# Fitting a nanobody to MoaE

How can a binder cover greasy side chains while also satisfying the charged ones around them? This site on bacterial MoaE, a molybdenum cofactor biosynthesis protein, sets tryptophan, methionine and proline among lysines and glutamates. All structures and outcomes here are computed, and none comes from an experiment.

Target sequence: MGSKNSKKCRNCIFTTHVWRMKIFQKGKLKELKRPFKSNSGAWVLFEGTVRSPNKNKKVQFINYEVYQEMIEAEGAKIAYEAEQQWDVKEIIIRHGSGKIKPKERSIQIGVLAPHRKEAFRAAEWALEECKKRLPVWKEEINQ

Starting nanobody: QVQLQESGGGLVQAGGSLRLSCAASGNIFLNYPVGWYRQAPGKEREFVAAIPKEDSARYADSVKGRFTISRDNAKNTVYLQMNSLKPEDTAVYYCASTSTDYWGQGTQVTVSS

Backbone model:
């Protein structure tokens, strides 16, 4: 149980279990680097990228329509639920928005944990929940 | 095969009402977040309303108080109730679910003055 701290920073949400969430970022995602935390032996990073061709079609871009308040709220729930299921030290979920071209990053899920099994399991679970629950509406635009 | 099917559009006088439906062939498709977007001729597609699985609905400022999004899980259908319609609401309305990579064909709403 912790207290919530609110800051005038760019859509930051703080709790006693501080999860650094950039659930929504305009455009393509930048590189996500491993955070430093003591007593952490494993870091797992999943990056989804736009592919071309996809299903035998040349992709020009994928347009990701997002609603920021909803995506941040749902992302926070996903992160919290993962913490309740596995011993993880930090979960970072970032999703791009707008037009994202082939080879550009559209989603990142990073998990820092003491041991590798927890990191892998939490990362996979969080990804599946993001696909089911995050309010991200995508539209593939083909050439 | 799963498809999104918008329906309920039409011609209506200003001040009137329409209810749009978004139905899917599939058992859990519309249990995902659903959004409504619209596109008027010569304009970019714009956000209208969204309903998450378990959270409050959200609306664009231009439609707050006039439009209501709702979900009927038993019918696997999402609705957009549009009241007090204005000519500037004229557009093709699209629904989108996070469970698919493609949007439907849309339903035309035309509001005459």
């Amino acid at each position: 149980m912790g207290s919530k701290n609110s800051k005038k920073c760019r859509n930051c949400i703080f709790t006693t279990h501080v999860w650094r969430m950039k659930i929504f970022q305009k455009g393509k995602l930048k590189e996500l680097k491993r955070p430093f935390k003591s007593n952490s032996g494993a870091w797992v990073l999943f990056e989804g990228t736009v592919r071309s061709p996809n299903k035998n079609k040349k992709v020009q871009f994928i347009n990701y329509e997002v609603y920021q308040e909803m995506i941040e709220a749902e992302g926070a729930k996903i992160a919290y639920e993962a913490e309740q299921q596995w011993d993880v030290k930090e979960i970072i979920i970032r999703h791009g928005s707008g037009k994202i071209k082939p080879k550009e990053r559209s989603i990142q899920i990073g998990v820092l944990a003491p041991h590798r099994k927890e990191a892998f399991r939490a990362a996979e679970w969080a990804l599946e929940e993001c696909k089911k629950r995050l309010p991200v509406w995508k539209e593939e635009i083909n050439q | 095969q799963v498809q999104l099917q918008e329906s309920g559009g039409g011609l209506v006088q200003a001040g009137g009402s329409l209810r749009l439906s978004c139905a899917a062939s599939g058992n859990i498709f519309l249990n995902y977040p659903v959004g409504w977007y619209r596109q008027a001729p010569g304009k970019e597609r714009e956000f209208v309303a969204a309903i998450p699985k378990e959270d409050s609905a959200r609306y664009a400022d231009s439609v707050k108080g006039r439009f209501t999004i709702s979900r009927d899980n038993a019918k696997n259908t999402v609705y957009l109730q549009m009241n007090s319609l204005k000519p500037e609401d004229t557009a093709v309305y699209y629904c989108a679910s996070t469970s698919t990579d493609y949007w439907g064909q849309g339903t035309q709403v035309t509001v005459s003055s």

Numbering is sequential along each chain, with no antibody scheme applied. Changes are always in the binder. Each variant is built from and compared with the reference, the best design so far.

## Variant 1

Q: Pro33 in CDR1 rests against target Arg133 and Pro135, and its backbone hydrogen-bonds to Trp137. What does p.Pro33Ser do?

A: Predicted affinity decreases, and no reliable pose emerges. Proline's ring probably supplies both nonpolar contact and backbone rigidity.

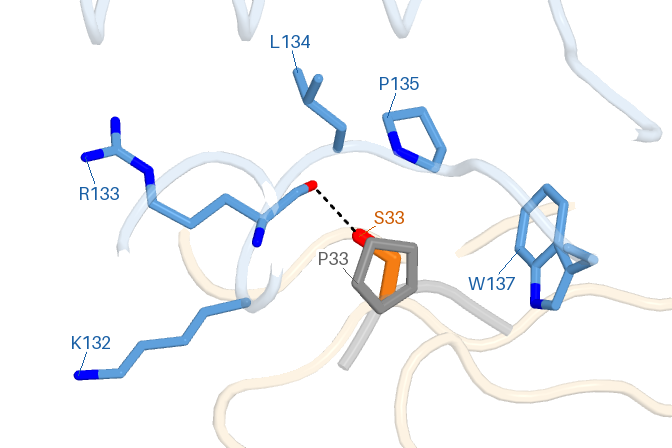
p.Pro33Ser near target Arg133, Pro135 and Trp137, with the old side chain gray, the new one orange and target residues blue. The close-ups each come from a single predicted structure, whose polar contacts are dashed; the text follows the consensus of the predictions, so the two can differ.

## Variant 2

Q: In CDR3, Thr100 grazes target Lys138, while Asp101 forms a salt bridge with it. How do p.Thr100Asp and p.Asp101Ser fare together?

A: Computed binding goes down, leaving the pose uncertain. Shifting the negative charge may break the ion pair, though either change could be responsible.

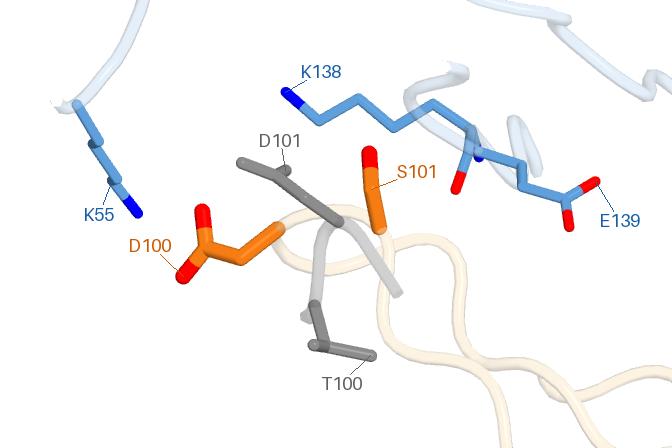
p.Thr100Asp and p.Asp101Ser, overlaid on the reference pose near target Lys138 and Glu139.

## Variant 3

Q: What happens when p.Pro33Glu puts an acid in place of the ring touching target Arg133 and Pro135?

A: The variant is inferior by the score and cannot be placed confidently. Any attraction to the arginine apparently fails to make up for the ring.

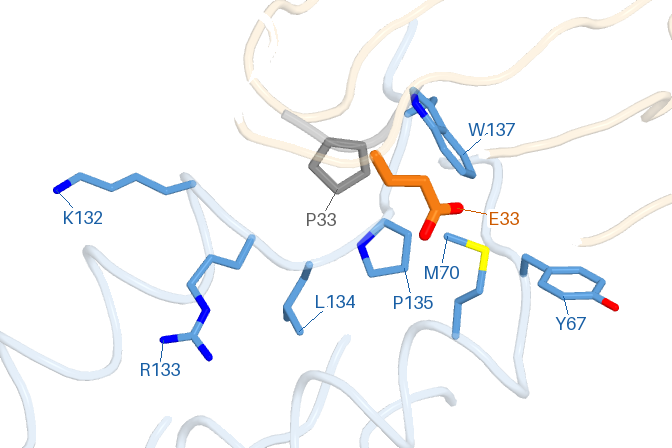
p.Pro33Glu, overlaid on the reference pose near target Arg133, Pro135 and Trp137.

## Variant 4

Q: Tyr102 in CDR3 lies against target Glu140 and hydrogen-bonds to it. What follows from p.Tyr102Leu?

A: Predicted affinity decreases, with no dependable pose. Leucine lacks tyrosine's flat ring and hydroxyl, either of which may matter.

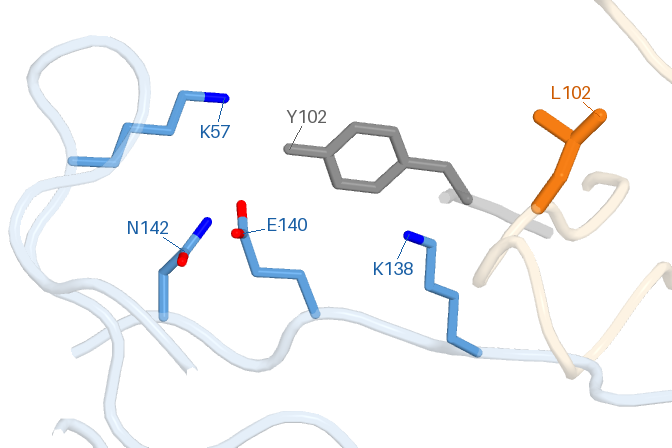
p.Tyr102Leu, overlaid on the reference pose near target Lys138 and Glu140.

## Variant 5

Q: Gly35 in CDR1 brushes target Trp137, and Tyr102 contacts Glu140. What about p.Gly35Thr with p.Tyr102Ser?

A: Computed binding goes down, and the pose is unresolved. Threonine may crowd the tryptophan, or serine may be too short to replace tyrosine.

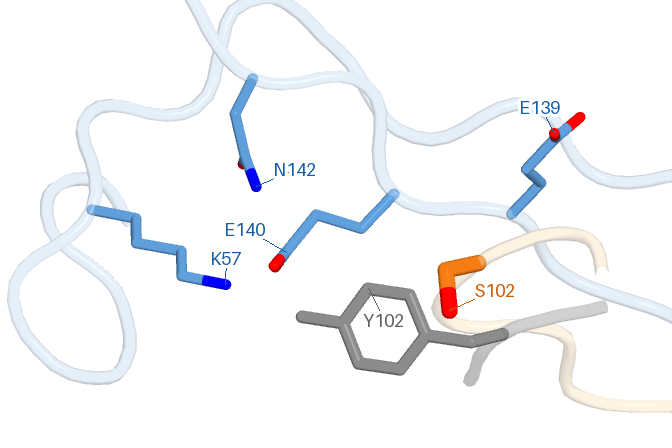
p.Tyr102Ser, overlaid on the reference pose near target Glu139 and Glu140.

## Variant 6

Q: Glu54 in CDR2 has no lasting target contact. What comes of shortening it with p.Glu54Asp?

A: Predicted affinity increases, and this becomes the reference. Asp54 forms a salt bridge with target Lys77, and framework Arg45 gains one with target Glu65. The shorter acid plausibly holds its charge in a better position.

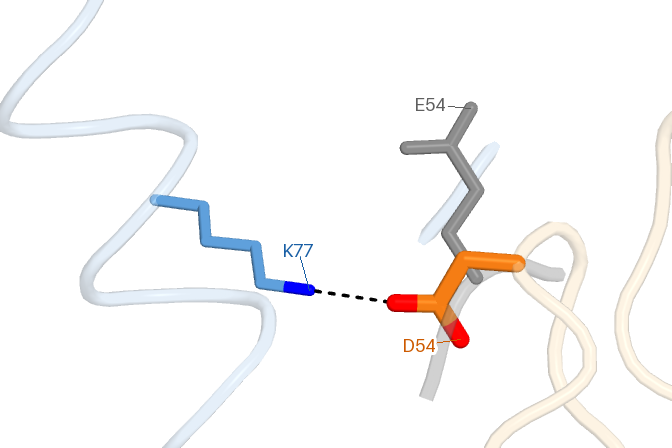
p.Glu54Asp beside target Lys77.

## Variant 7

Q: Pro33 contacts target Pro135 and Trp137, and Tyr102 now only skims Glu140 and nearby residues. Arg58 in CDR2 touches target Tyr67 and Met70 and pairs with Glu69. How do p.Pro33Lys, p.Arg58Gly and p.Tyr102Asn perform?

A: Computed binding goes down sharply, without a trustworthy pose. Losing proline is a suspect given the earlier single changes, but the three effects cannot be separated.

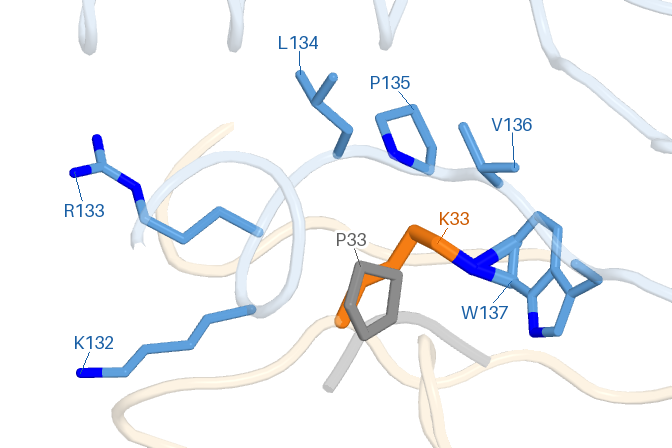
p.Pro33Lys near target Arg133, Pro135 and Trp137.

## Variant 8

Q: Asn31 in CDR1 makes only glancing contact with target Lys132. What is the effect of p.Asn31Gly?

A: By the score, it is inferior. Gly31 keeps that faint contact, while binder Arg45 loses its bridge to target Glu65. The local contacts explain little, though glycine may loosen the loop.

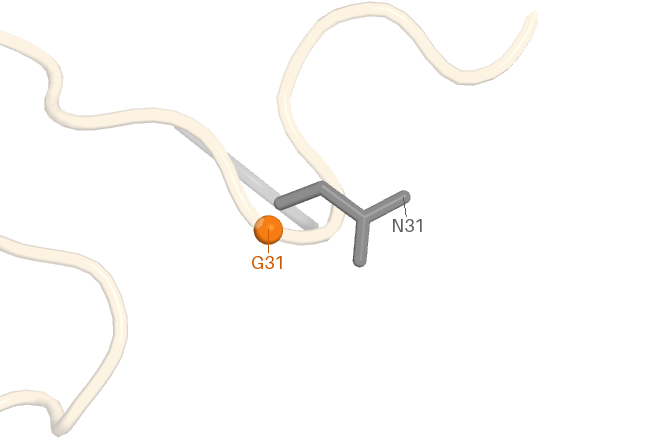
p.Asn31Gly, with no target residue close enough to draw.

## Variant 9

Q: In CDR2, Pro52 sits against target Met70, and Tyr59 grazes Tyr67. What do p.Pro52Leu and p.Tyr59Arg bring?

A: Predicted affinity increases greatly, and both changes enter the reference. Leu52 spans target Met70 and Pro135, while Arg59 finds no steady partner. Binder Phe47 gains contact with Met70 and Lys53 with Lys132, although Thr98 leaves Pro135. Better coverage of the nonpolar patch is a likely reason, but neither change is tested alone.

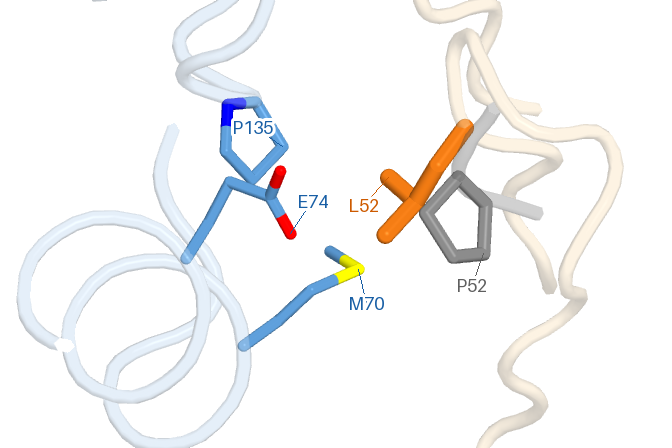
p.Pro52Leu among target Met70, Glu74 and Pro135.

## Variant 10

Q: Pro33 contacts target Arg133, Pro135 and Trp137. In CDR2, Lys53 leans on target Lys132, and Ala57 has no regular partner. What results from p.Pro33Ala, p.Lys53Ser and p.Ala57Thr?

A: The variant is far inferior by the score. Ala33 makes backbone hydrogen bonds to Lys132 and Trp137 but lacks proline's packing. Ser53 touches Arg133, and Thr57 stays unengaged. Binder Asp54 pairs with target Lys77 but also nears the like-charged Glu74. That repulsion and the missing ring may both contribute.

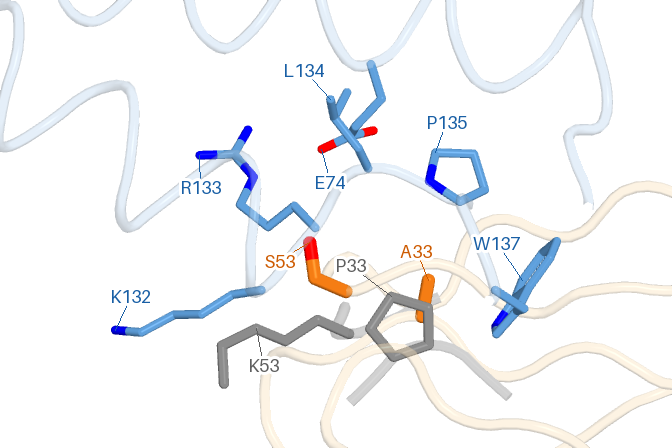
p.Pro33Ala and p.Lys53Ser near target Glu74, Lys132, Arg133 and Pro135.

## Variant 11

Q: Thr100 is only just in contact with target Lys138. What does p.Thr100Asp do alone?

A: Computed binding goes down steeply. Asp100 finds no stable partner, and binder Asp101 and Tyr102 lose their contacts with target Glu140. An extra acid may unsettle the loop near that glutamate.

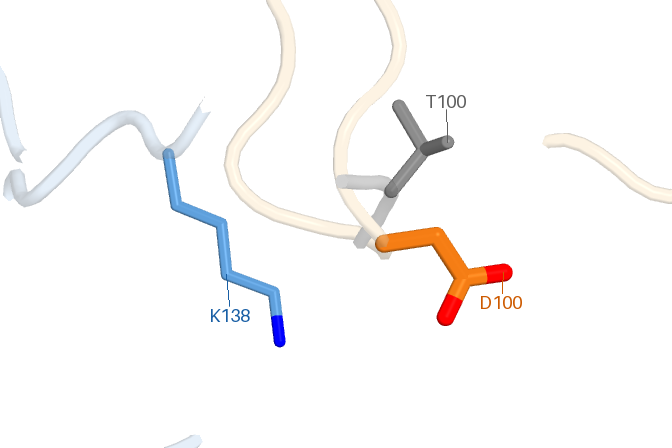
p.Thr100Asp near target Lys138.

## Variant 12

Q: Pro33 and CDR3's Ala96 both make backbone hydrogen bonds to target Trp137, which Ala96 also packs against. How do p.Pro33Val and p.Ala96Met turn out?

A: Predicted affinity decreases greatly, and no convincing pose is found. Valine lacks proline's constraint and methionine may be too bulky, so either could disturb those bonds.

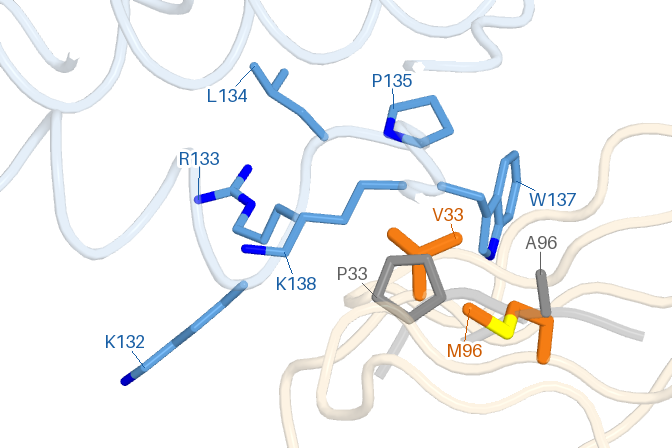
p.Pro33Val and p.Ala96Met around target Pro135, Trp137 and Lys138.

## Variant 13

Q: Lys53 touches target Lys132, and Ala57 has no steady contact. Arg58 lies on target Met70, close to the like-charged Lys77. What happens with p.Lys53Ser, p.Ala57Thr and p.Arg58Gly?

A: This combination is superior by the score, and all three changes are kept. Ser53 hydrogen-bonds to the Lys132 backbone, Thr57 and Gly58 brush Met70, and binder Leu52 reaches target Glu74. Removing two positive charges near target lysines may help.

The Glu140 contacts lost in variant 11 vanish here too, so their loss alone is unlikely to explain that result.

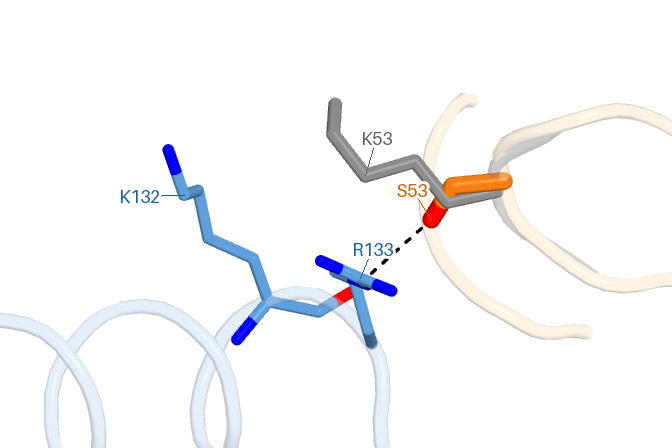
p.Lys53Ser beside target Lys132 and Arg133.

## Variant 14

Q: Gly35 lies at the edge of target Trp137. What is the result of p.Gly35Ser?

A: Computed binding goes down by a wide margin. Ser35 and Pro33 now press on Trp137, but binder Ala96 loses its backbone hydrogen bond to it. Even a small side chain seems to take up room the tryptophan needs.

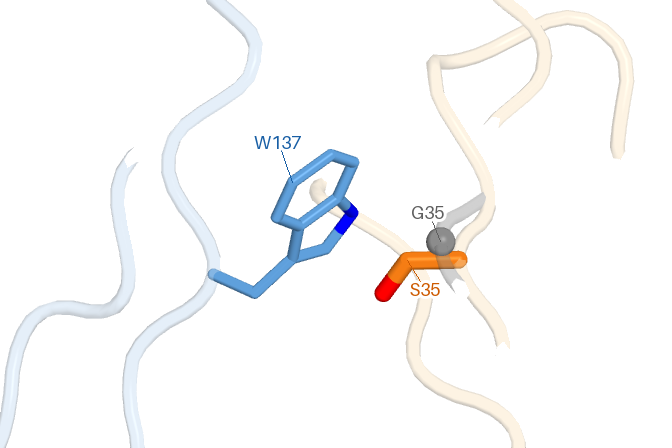
p.Gly35Ser beside target Trp137.

## Variant 15

Q: Leu30 in CDR1 and Ser56 in CDR2 lack steady contacts, while Val34 in CDR1 skims target Trp137. How do p.Leu30Ser, p.Val34Met and p.Ser56Asp compare?

A: Predicted affinity decreases. Ser30 remains unengaged, Met34 still skims Trp137, Asp56 grazes target Lys77, and binder Asp101 gains contact with Glu140. These small shifts offer no clear explanation.

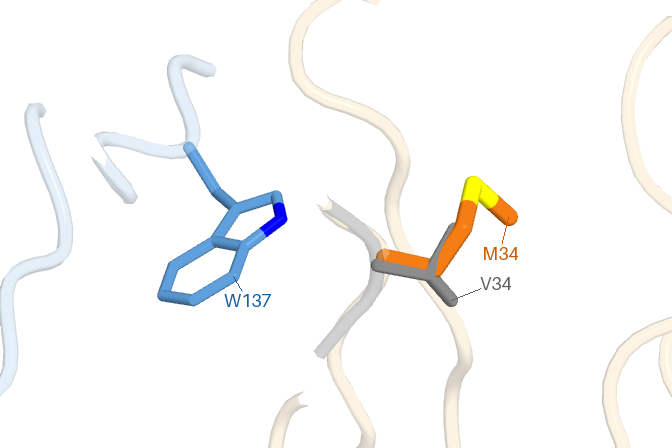
p.Val34Met near target Trp137.

## Variant 16

Q: Pro33 rests on target Arg133 and Pro135, while Ser56 has no consistent partner. What do p.Pro33Ala and p.Ser56Asp yield?

A: The pair is inferior by the score. Ala33 again makes backbone bonds to Lys132 and Trp137 without proline's packing, and Asp56 meets target Met70. Binder Phe47 loses contact with Trp137, and Ala50 shifts from Met70 to Tyr67. New hydrogen bonds apparently do not offset the disturbed nonpolar contacts, though neither change is isolated.

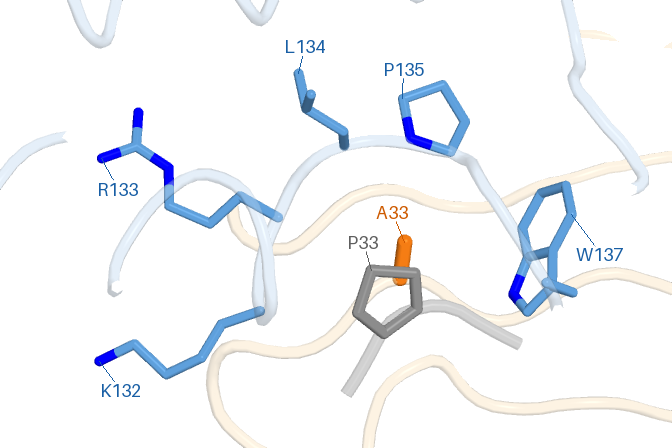
p.Pro33Ala near target Lys132, Arg133, Pro135 and Trp137.

## What the target asks of a binder

The best design is variant 13, which carries p.Pro52Leu, p.Lys53Ser, p.Glu54Asp, p.Ala57Thr, p.Arg58Gly and p.Tyr59Arg. Its predicted affinity is far above the starting design's, and its modelled interface is confident.

Final sequence: QVQLQESGGGLVQAGGSLRLSCAASGNIFLNYPVGWYRQAPGKEREFVAAILSDDSTGRADSVKGRFTISRDNAKNTVYLQMNSLKPEDTAVYYCASTSTDYWGQGTQVTVSS

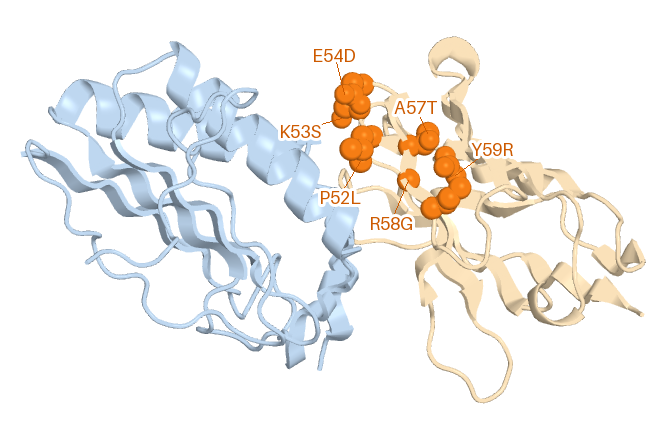
The final complex, with the target pale blue, the binder pale orange and side chains differing from the start as orange spheres.

The predictions favor a close, largely nonpolar fit around target Trp137, supplied by binder Tyr37, Phe47, Ala50, Ala96, Thr98 and Trp103. Backbone hydrogen bonds from positions 33 and 96 secure it. Proline is preferred at 33, and glycine at 35 appears to leave necessary space.

In CDR2, the favored combination has leucine at 52 covering target Met70 and Pro135, serine at 53 bonding to the Lys132 backbone, and no positive charge at 58, although these changes arrive in groups. Aspartate is favored over glutamate at 54, even though its Lys77 bridge is absent from the final model. Around the rim, binder Arg45 pairs with target Glu65 and Glu139, and Asp101 lies against Lys138.

The predictions argue against replacing Pro33, adding a side chain at 35, putting an acid at 100 or introducing glycine at 31. Every replacement tried for Tyr102 also accompanies lower computed binding, although that residue makes no steady contact in the final interface.